Side-chain edits in a nanobody designed against a cupredoxin-like domain

The starting design is a 118-residue nanobody modelled against a β-strand surface and its adjoining loops on an EfeO-type cupredoxin-like domain-containing protein from the Terrabacteria group. All structures and binding changes described here are computed, and none has been checked by measurement.

Target sequence, possibly one domain of the protein: MEETAENVAFTQTSLTAPAGQGFAIQFANKDSGTQHNIEIKKPDGSDAFKGEIFAGPGERTYSVPPLAAGTYPFVCTVHPTSMMGTLTVK

Starting design: EVQLVESGGGLVQPGGSLRLSCAASDYTLSTVLTGWYRQAPGKGREFVAAIFPGGWTLYADSVKGRFTISRDNSKNTVYLQMNSLRAEDTAVYYCAATSRDPSVGRYWGQGTQVTVSS

Predicted complex (target, then binder):
Amino acid sequence: MEETAENVAFTQTSLTAPAGQGFAIQFANKDSGTQHNIEIKKPDGSDAFKGEIFAGPGERTYSVPPLAAGTYPFVCTVHPTSMMGTLTVK
Amino acid sequence: EVQLVESGGGLVQPGGSLRLSCAASDYTLSTVLTGWYRQAPGKGREFVAAIFPGGWTLYADSVKGRFTISRDNSKNTVYLQMNSLRAEDTAVYYCAATSRDPSVGRYWGQGTQVTVSS
């Protein structure tokens, strides 16, 4: 699956992944000089996965371990109040 | 059609409290990210608080400890309890919910005015 950061925003705020299978996120940071990542939290807000923080422009492939079915918040660790969304795992 | 309707705004003295409501029709809030935003005259729209389907919440630093976001799934309504209000909290408050359609972005309500003045 793909995600992009641009203008301190995620271009997709709703993502879907299969339950019980690891998956990859192709993350593009288009914000030159600005640090971004993808951090996935469990439904209760505790940690599930934290991608490498890096300054744009650039790309990273995040290998997310298998997740149980549920709806997971995701944020940028650096900008959580402007960059947030939900990952549905089913 | 999806509609979000804010209510509960009004005039209140500094230090006072208000509770805002965001009721949704044709859209289930328990399955999406819902947030409150505000816009003061002559300023840009500012994030206030958000609640996720699982109940996790986020707050802007300027309101943390004073405001509480919550959701009542039986009423399909998200609330913002605002305590210890200050003049700087004066703004139109908007409710927003994420869409499953990326081209829409978010659904927005019409706004409710909150005025904090002695």

Numbering runs sequentially along each chain, without an antibody scheme. In the binder's CDR2, F52 rests on target P73, M84 and T86, P53 on target T71 and T86, W56 on target K41, G45, P73 and V75, and L58 on target M84. L33 in CDR1 meets target M84 and G85, framework F47 covers target T81 and M84, and S99 in CDR3 forms a backbone hydrogen bond with target S14. Each candidate edits the binder and is compared with the working design, the best so far.

1. F52→Y/P53→T/Y59→F alters two CDR2 residues lying across target T71, P73, M84 and T86, and a third that grazes target T81. Predicted affinity is far lower. The complex cannot be modelled reliably; burying a new hydroxyl or losing proline's rigidity could be responsible.

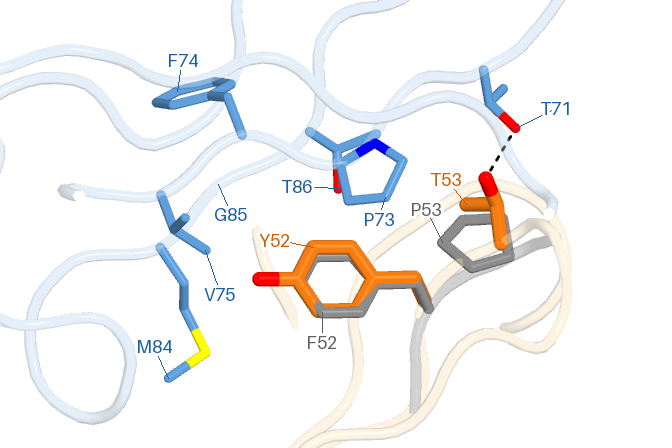
F52→Y and P53→T near target T71, P73, M84 and T86, with old side chains gray, new ones orange and target residues blue. Each close-up shows one of several predicted models, with close polar atoms joined by dashes; the text goes by what most predictions agree on, which may be fewer bonds.

2. G54→I/W56→Y/T98→N replaces a glycine beside target P43, the tryptophan spanning target K41 to V75, and a threonine brushing target T13. The candidate is a much poorer predicted binder. No dependable placement emerges, perhaps because CDR2 gains bulk at 54 while losing ring surface at 56.

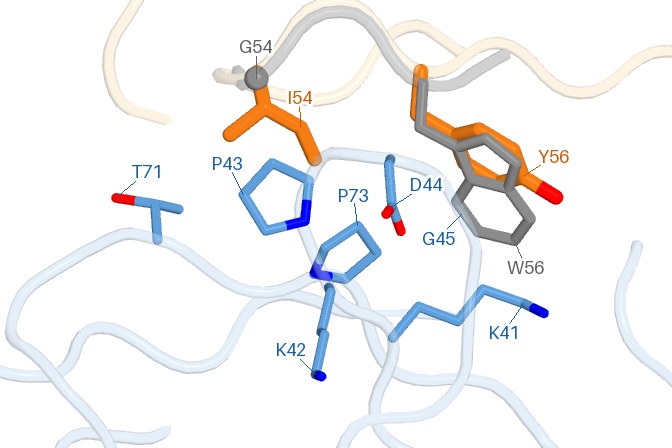
W56→Y and G54→I near target K41, P43, G45 and P73.

3. L33→I/G55→K/W56→I changes the leucine on target M84 and G85, a glycine without lasting contact, and the same tryptophan. These edits are expected to hurt greatly. The binding mode is uncertain, though isoleucine seems unlikely to cover what the broad indole does.

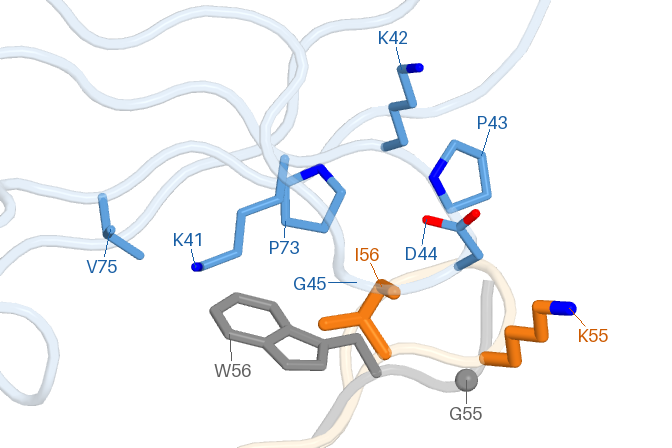
W56→I and G55→K near target K41, G45, P73 and V75.

4. S99→L/R100→P/R106→K concerns CDR3, where S99 hydrogen-bonds to target S14, R100 skims that residue, and R106 makes no stable contact. Predicted affinity is higher, and all three edits enter the working design. L99 keeps the backbone bond, P100 lightly meets target S14, T86 and T88, and binder P102 now rests on target S14. Proline may stiffen the loop in a useful shape, but no edit can be credited alone.

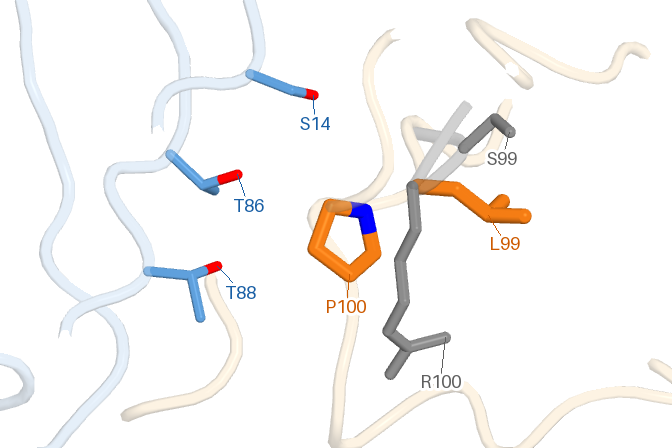
R100→P and S99→L near target S14, T86 and T88, with the designs superimposed.

5. L33→P/F52→R/P100→D replaces two hydrophobic contacts with target M84 and the proline near target S14. A far poorer predicted binder results, with no trustworthy model of the complex. Arginine would bring a charge onto a largely nonpolar patch, and proline could distort the backbone at 33.

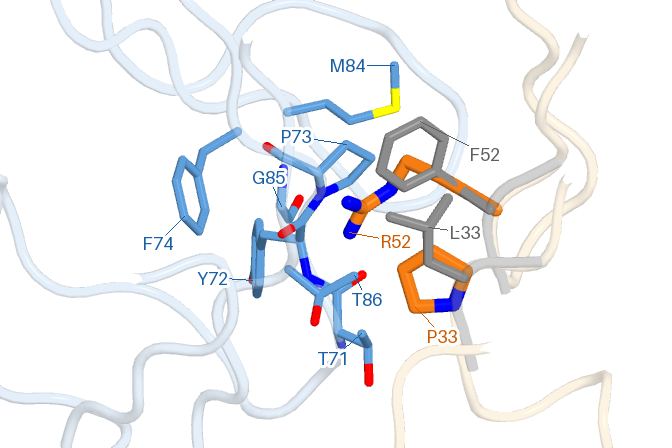
F52→R and L33→P near target P73, M84 and T86, with the designs superimposed.

6. G54→L adds a side chain where glycine just reaches target P43 and D44. This single edit is expected to hurt severely, and the nanobody finds no settled position. The turn probably needs glycine's small size or its unusual freedom of backbone angles.

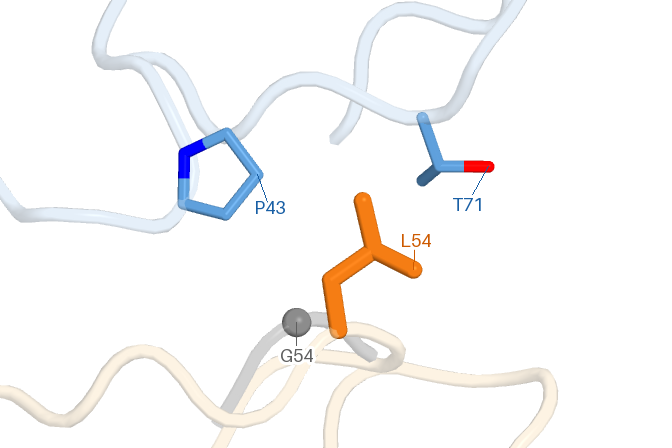
G54→L near target P43 and T71.

7. L33→Q/L58→F/Y59→N changes both leucines on target M84 and the tyrosine at the edge of target T81. Predicted affinity is much lower. The interface is unresolved, but a polar amide and a rigid ring may fit around methionine less well than two leucines.

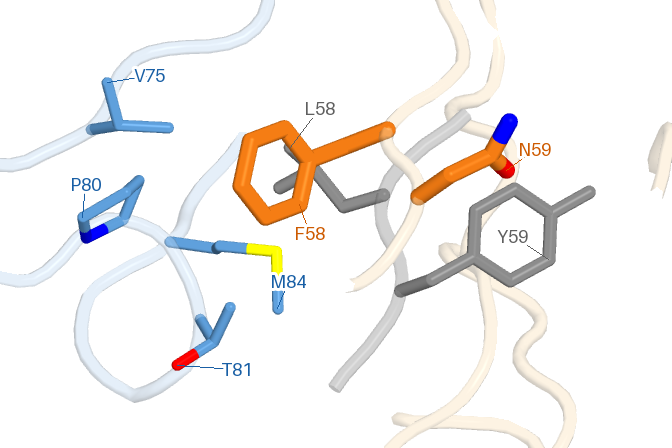
L58→F and Y59→N near target P80, T81 and M84.

8. W56→L shrinks the residue covering target K41, G45, P73 and V75. The candidate is a poorer predicted binder. L56 retains only target G45 and P73, and binder F52 loses target T86. New contacts from binder L33 to target G85 and binder T98 to target T13 evidently do not compensate, suggesting that the indole's breadth matters beyond simple hydrophobicity.

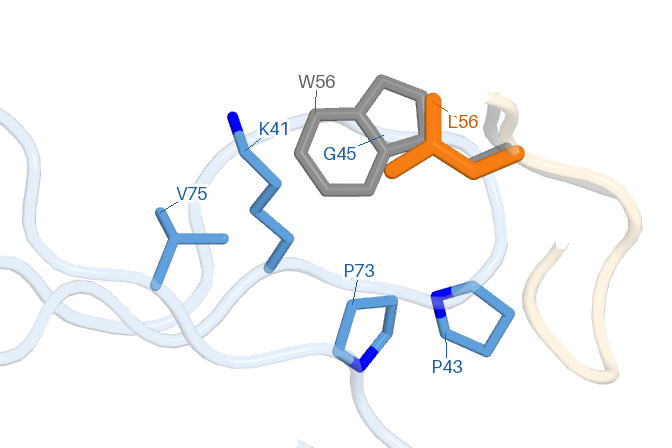
W56→L near target K41, G45, P73 and V75.

9. P53→Y/Y59→W/P102→Y puts large aromatics in place of residues touching target T71, T81 and S14, respectively. The combination is expected to hurt badly. Without a credible pose the cause is unclear, although removing two prolines could loosen both loops.

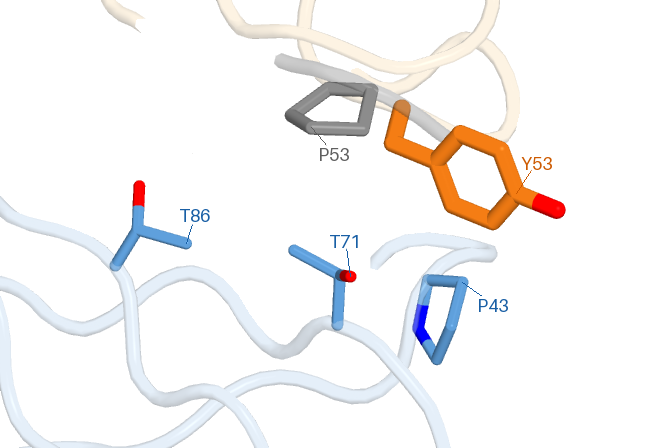
P53→Y near target P43, T71 and T86.

10. F52→L/G54→H/L99→F edits the ring on target P73, M84 and T86, the glycine by target P43, and the residue bonded to target S14. Predicted affinity is far lower, and the docking is indeterminate. Losing glycine might suffice, as in candidate 6.

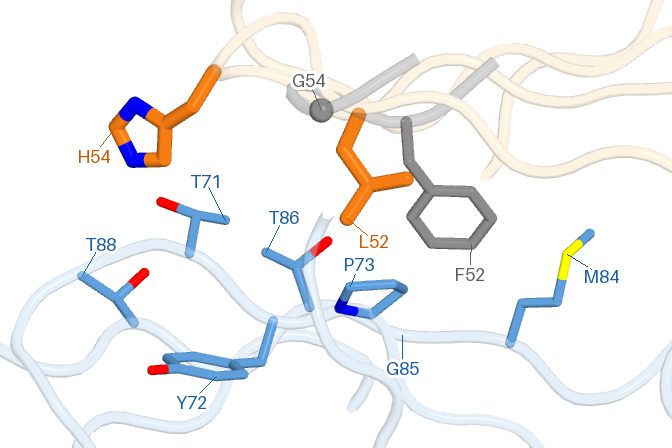
F52→L and G54→H near target T71, P73, M84 and T86.

11. G54→T/Y59→L/P102→L replaces light contacts with target P43, D44 and T81, along with the proline resting on target S14. This is a much poorer predicted binder. T54 presses against target P43, L59 still grazes target T81, and L102 only skims target S14. Binder F52 loses target T86 and binder W56 loses target G45, as though the added side chain displaces CDR2.

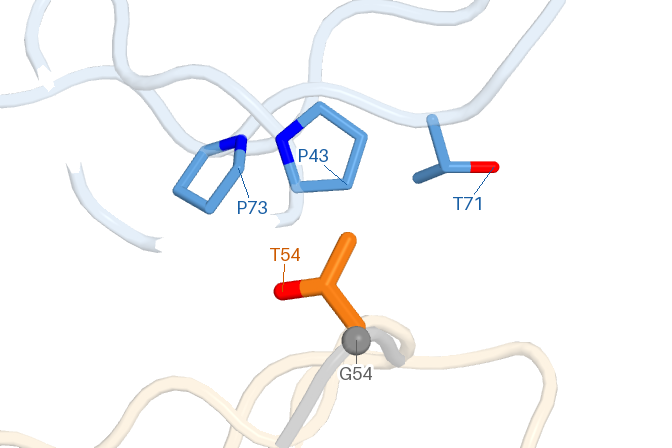
G54→T near target P43, T71 and P73.

12. F52→E/G54→K/P100→N changes the ring over target P73 and M84, the glycine next to target P43, and the proline bordering target S14. The edits are expected to hurt heavily. No reliable arrangement is found; burying glutamate would be costly, and the turn again lacks glycine.

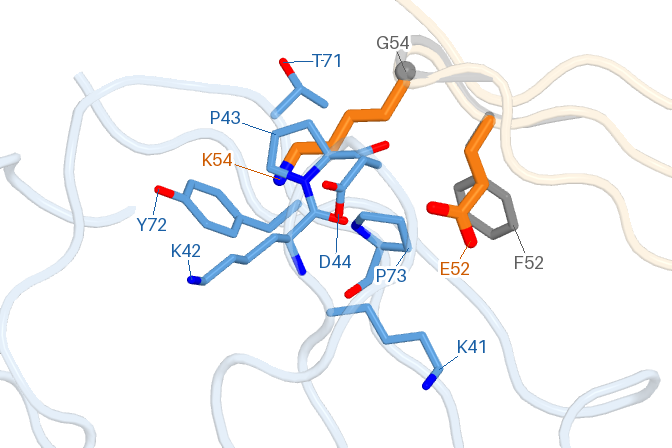
F52→E and G54→K near target K41, P43, T71 and P73, with the designs superimposed.

13. L33→F/G54→V/D101→S enlarges the residues at target M84 and P43 and removes an acid that brushes target S14. Predicted affinity is much lower. The model leaves the contacts undefined, but crowding at either enlarged position is plausible.

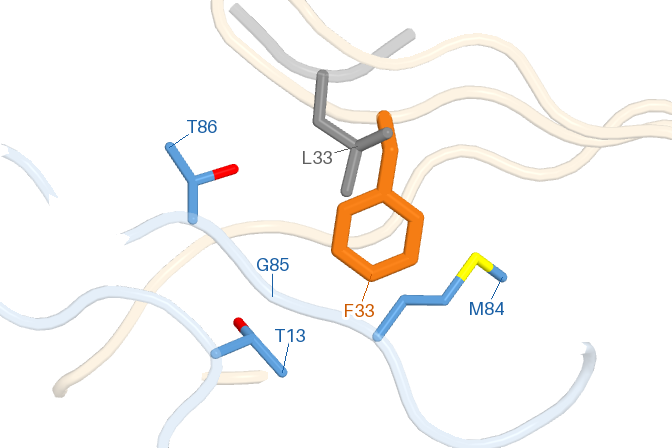
L33→F near target T13, M84, G85 and T86.

14. T98→K lengthens a CDR3 residue in marginal contact with target T13 and S14. The edit is expected to help, and it joins the working design. K98 touches the same pair just as lightly, while binder L58 gains target P80. The nanobody may settle differently, but the lysine's own contacts do not explain the gain.

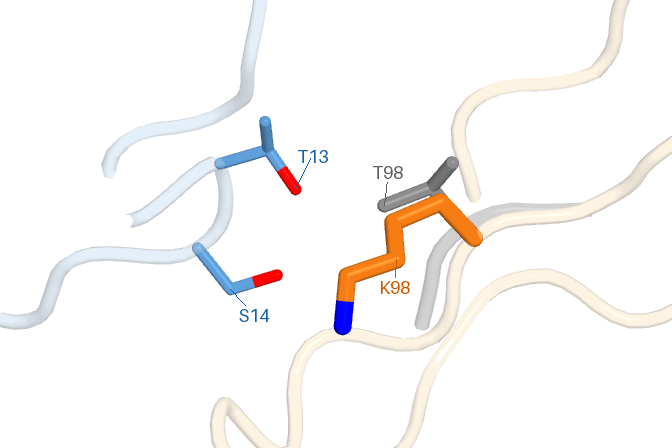
T98→K near target T13 and S14.

15. A50→P alters a residue at the start of CDR2 that just touches target M84. The candidate is a far poorer predicted binder. P50 lies more closely against that methionine, but binder L58 loses it. Proline lacks a backbone NH and probably disturbs the strand supporting the loop.

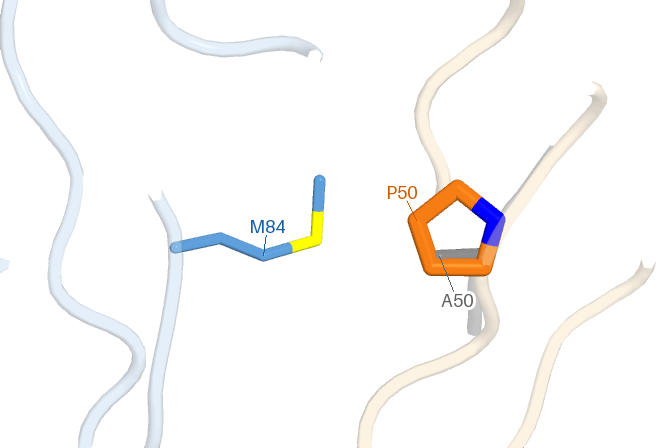
A50→P near target M84.

16. K98→D/L99→S/K106→R reverses the charge near target T13 and S14, restores serine at the position bonded to target S14, and restores arginine at a position without stable contact. Predicted affinity is essentially unchanged, so the working design stays. D98 brushes only target T13, S99 and R106 make no lasting contact, and binder L58 loses target P80. Neither the hydrogen bond nor a positive charge at 98 appears indispensable.

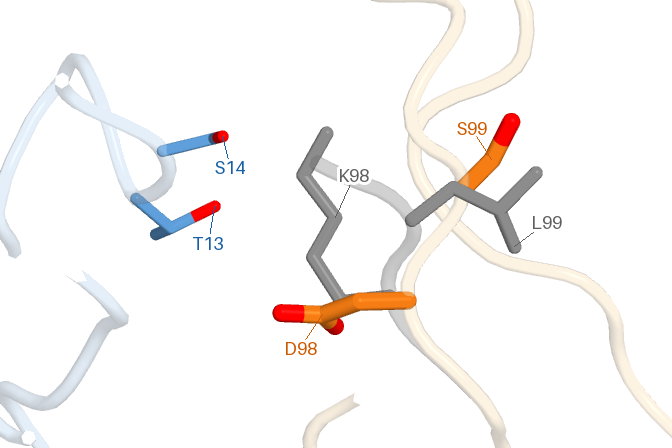
K98→D and L99→S near target T13 and S14.

17. G54→N places a small polar side chain where glycine grazes target P43. The edit is expected to hurt greatly. N54 lies against target P43 and P73, and binder P100 gains a backbone hydrogen bond with target S14. However, binder F52 loses target T86 and binder W56 loses target G45, as in candidate 11. Since asparagine often tolerates glycine-like backbone angles, lack of space seems the likelier problem.

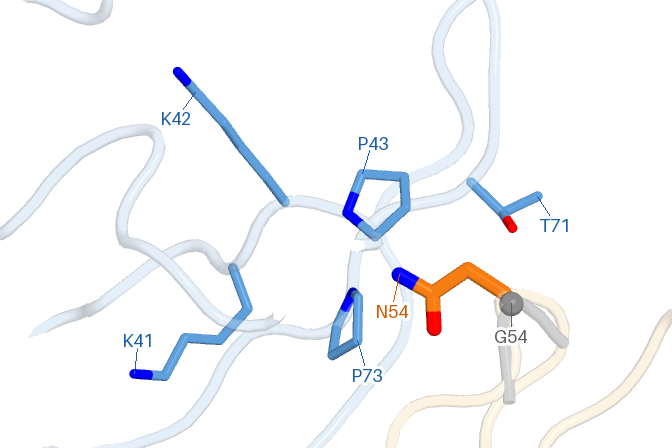
G54→N near target K41, P43, T71 and P73.

18. W56→H/L58→Q/P100→N substitutes polar residues for the tryptophan spanning target K41 to V75, the leucine on target P80 and M84, and the proline near target S14 and T88. Predicted affinity is far lower. H56 loses target V75, Q58 loses target P80, binder F52 leaves target T86, and binder L99 no longer bonds to target S14. Binder N100, A50 and P53 gain firmer contact with target S14, M84 and T86, respectively, but this probably cannot offset the reduced hydrophobic cover.

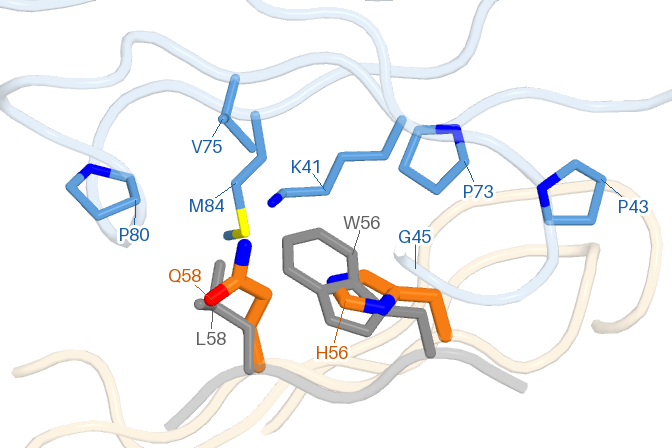
W56→H and L58→Q near target K41, P73, V75, P80 and M84.

The best design overall is candidate 14, which carries T98→K/S99→L/R100→P/R106→K. It is a better predicted binder than the starting design, and its interface is modelled with moderate confidence.

Final design: EVQLVESGGGLVQPGGSLRLSCAASDYTLSTVLTGWYRQAPGKGREFVAAIFPGGWTLYADSVKGRFTISRDNSKNTVYLQMNSLRAEDTAVYYCAAKLPDPSVGKYWGQGTQVTVSS

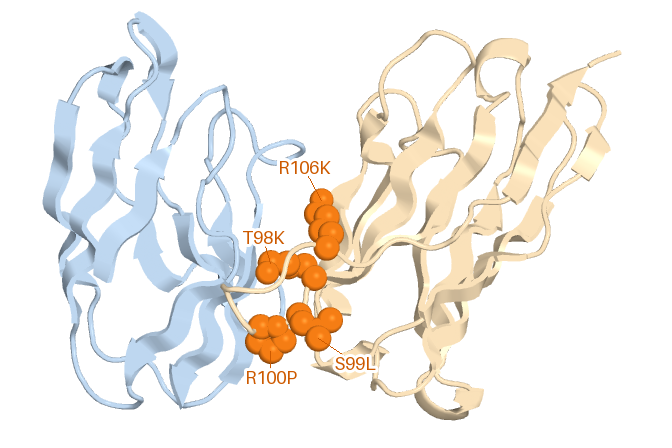
The final complex, with the target pale blue, the binder pale orange and side chains that differ from the start as orange spheres.

For this target, the predictions favor hydrophobic cover of the surface around its P73, V75 and M84. Binder L33, F47, F52 and L58 surround target M84, binder P53 rests on target T71, and the broad ring of binder W56 reaches from target K41 to V75. Support for a large aromatic at 56 is direct, whereas the preferences for leucine at 33 and 58, phenylalanine at 52 and proline at 53 rest on combined edits. F47 is never varied.

The predictions also favor glycine at binder position 54, where every replacement accompanies a large loss, and they disfavor proline at 50 and, more tentatively, polar or charged residues on the hydrophobic patch. Extra contacts are of little predicted value when they cost existing ones in CDR2. The modelled gains come from CDR3, which tolerates more variation and, in the best design, approaches target S14 with prolines at 100 and 102.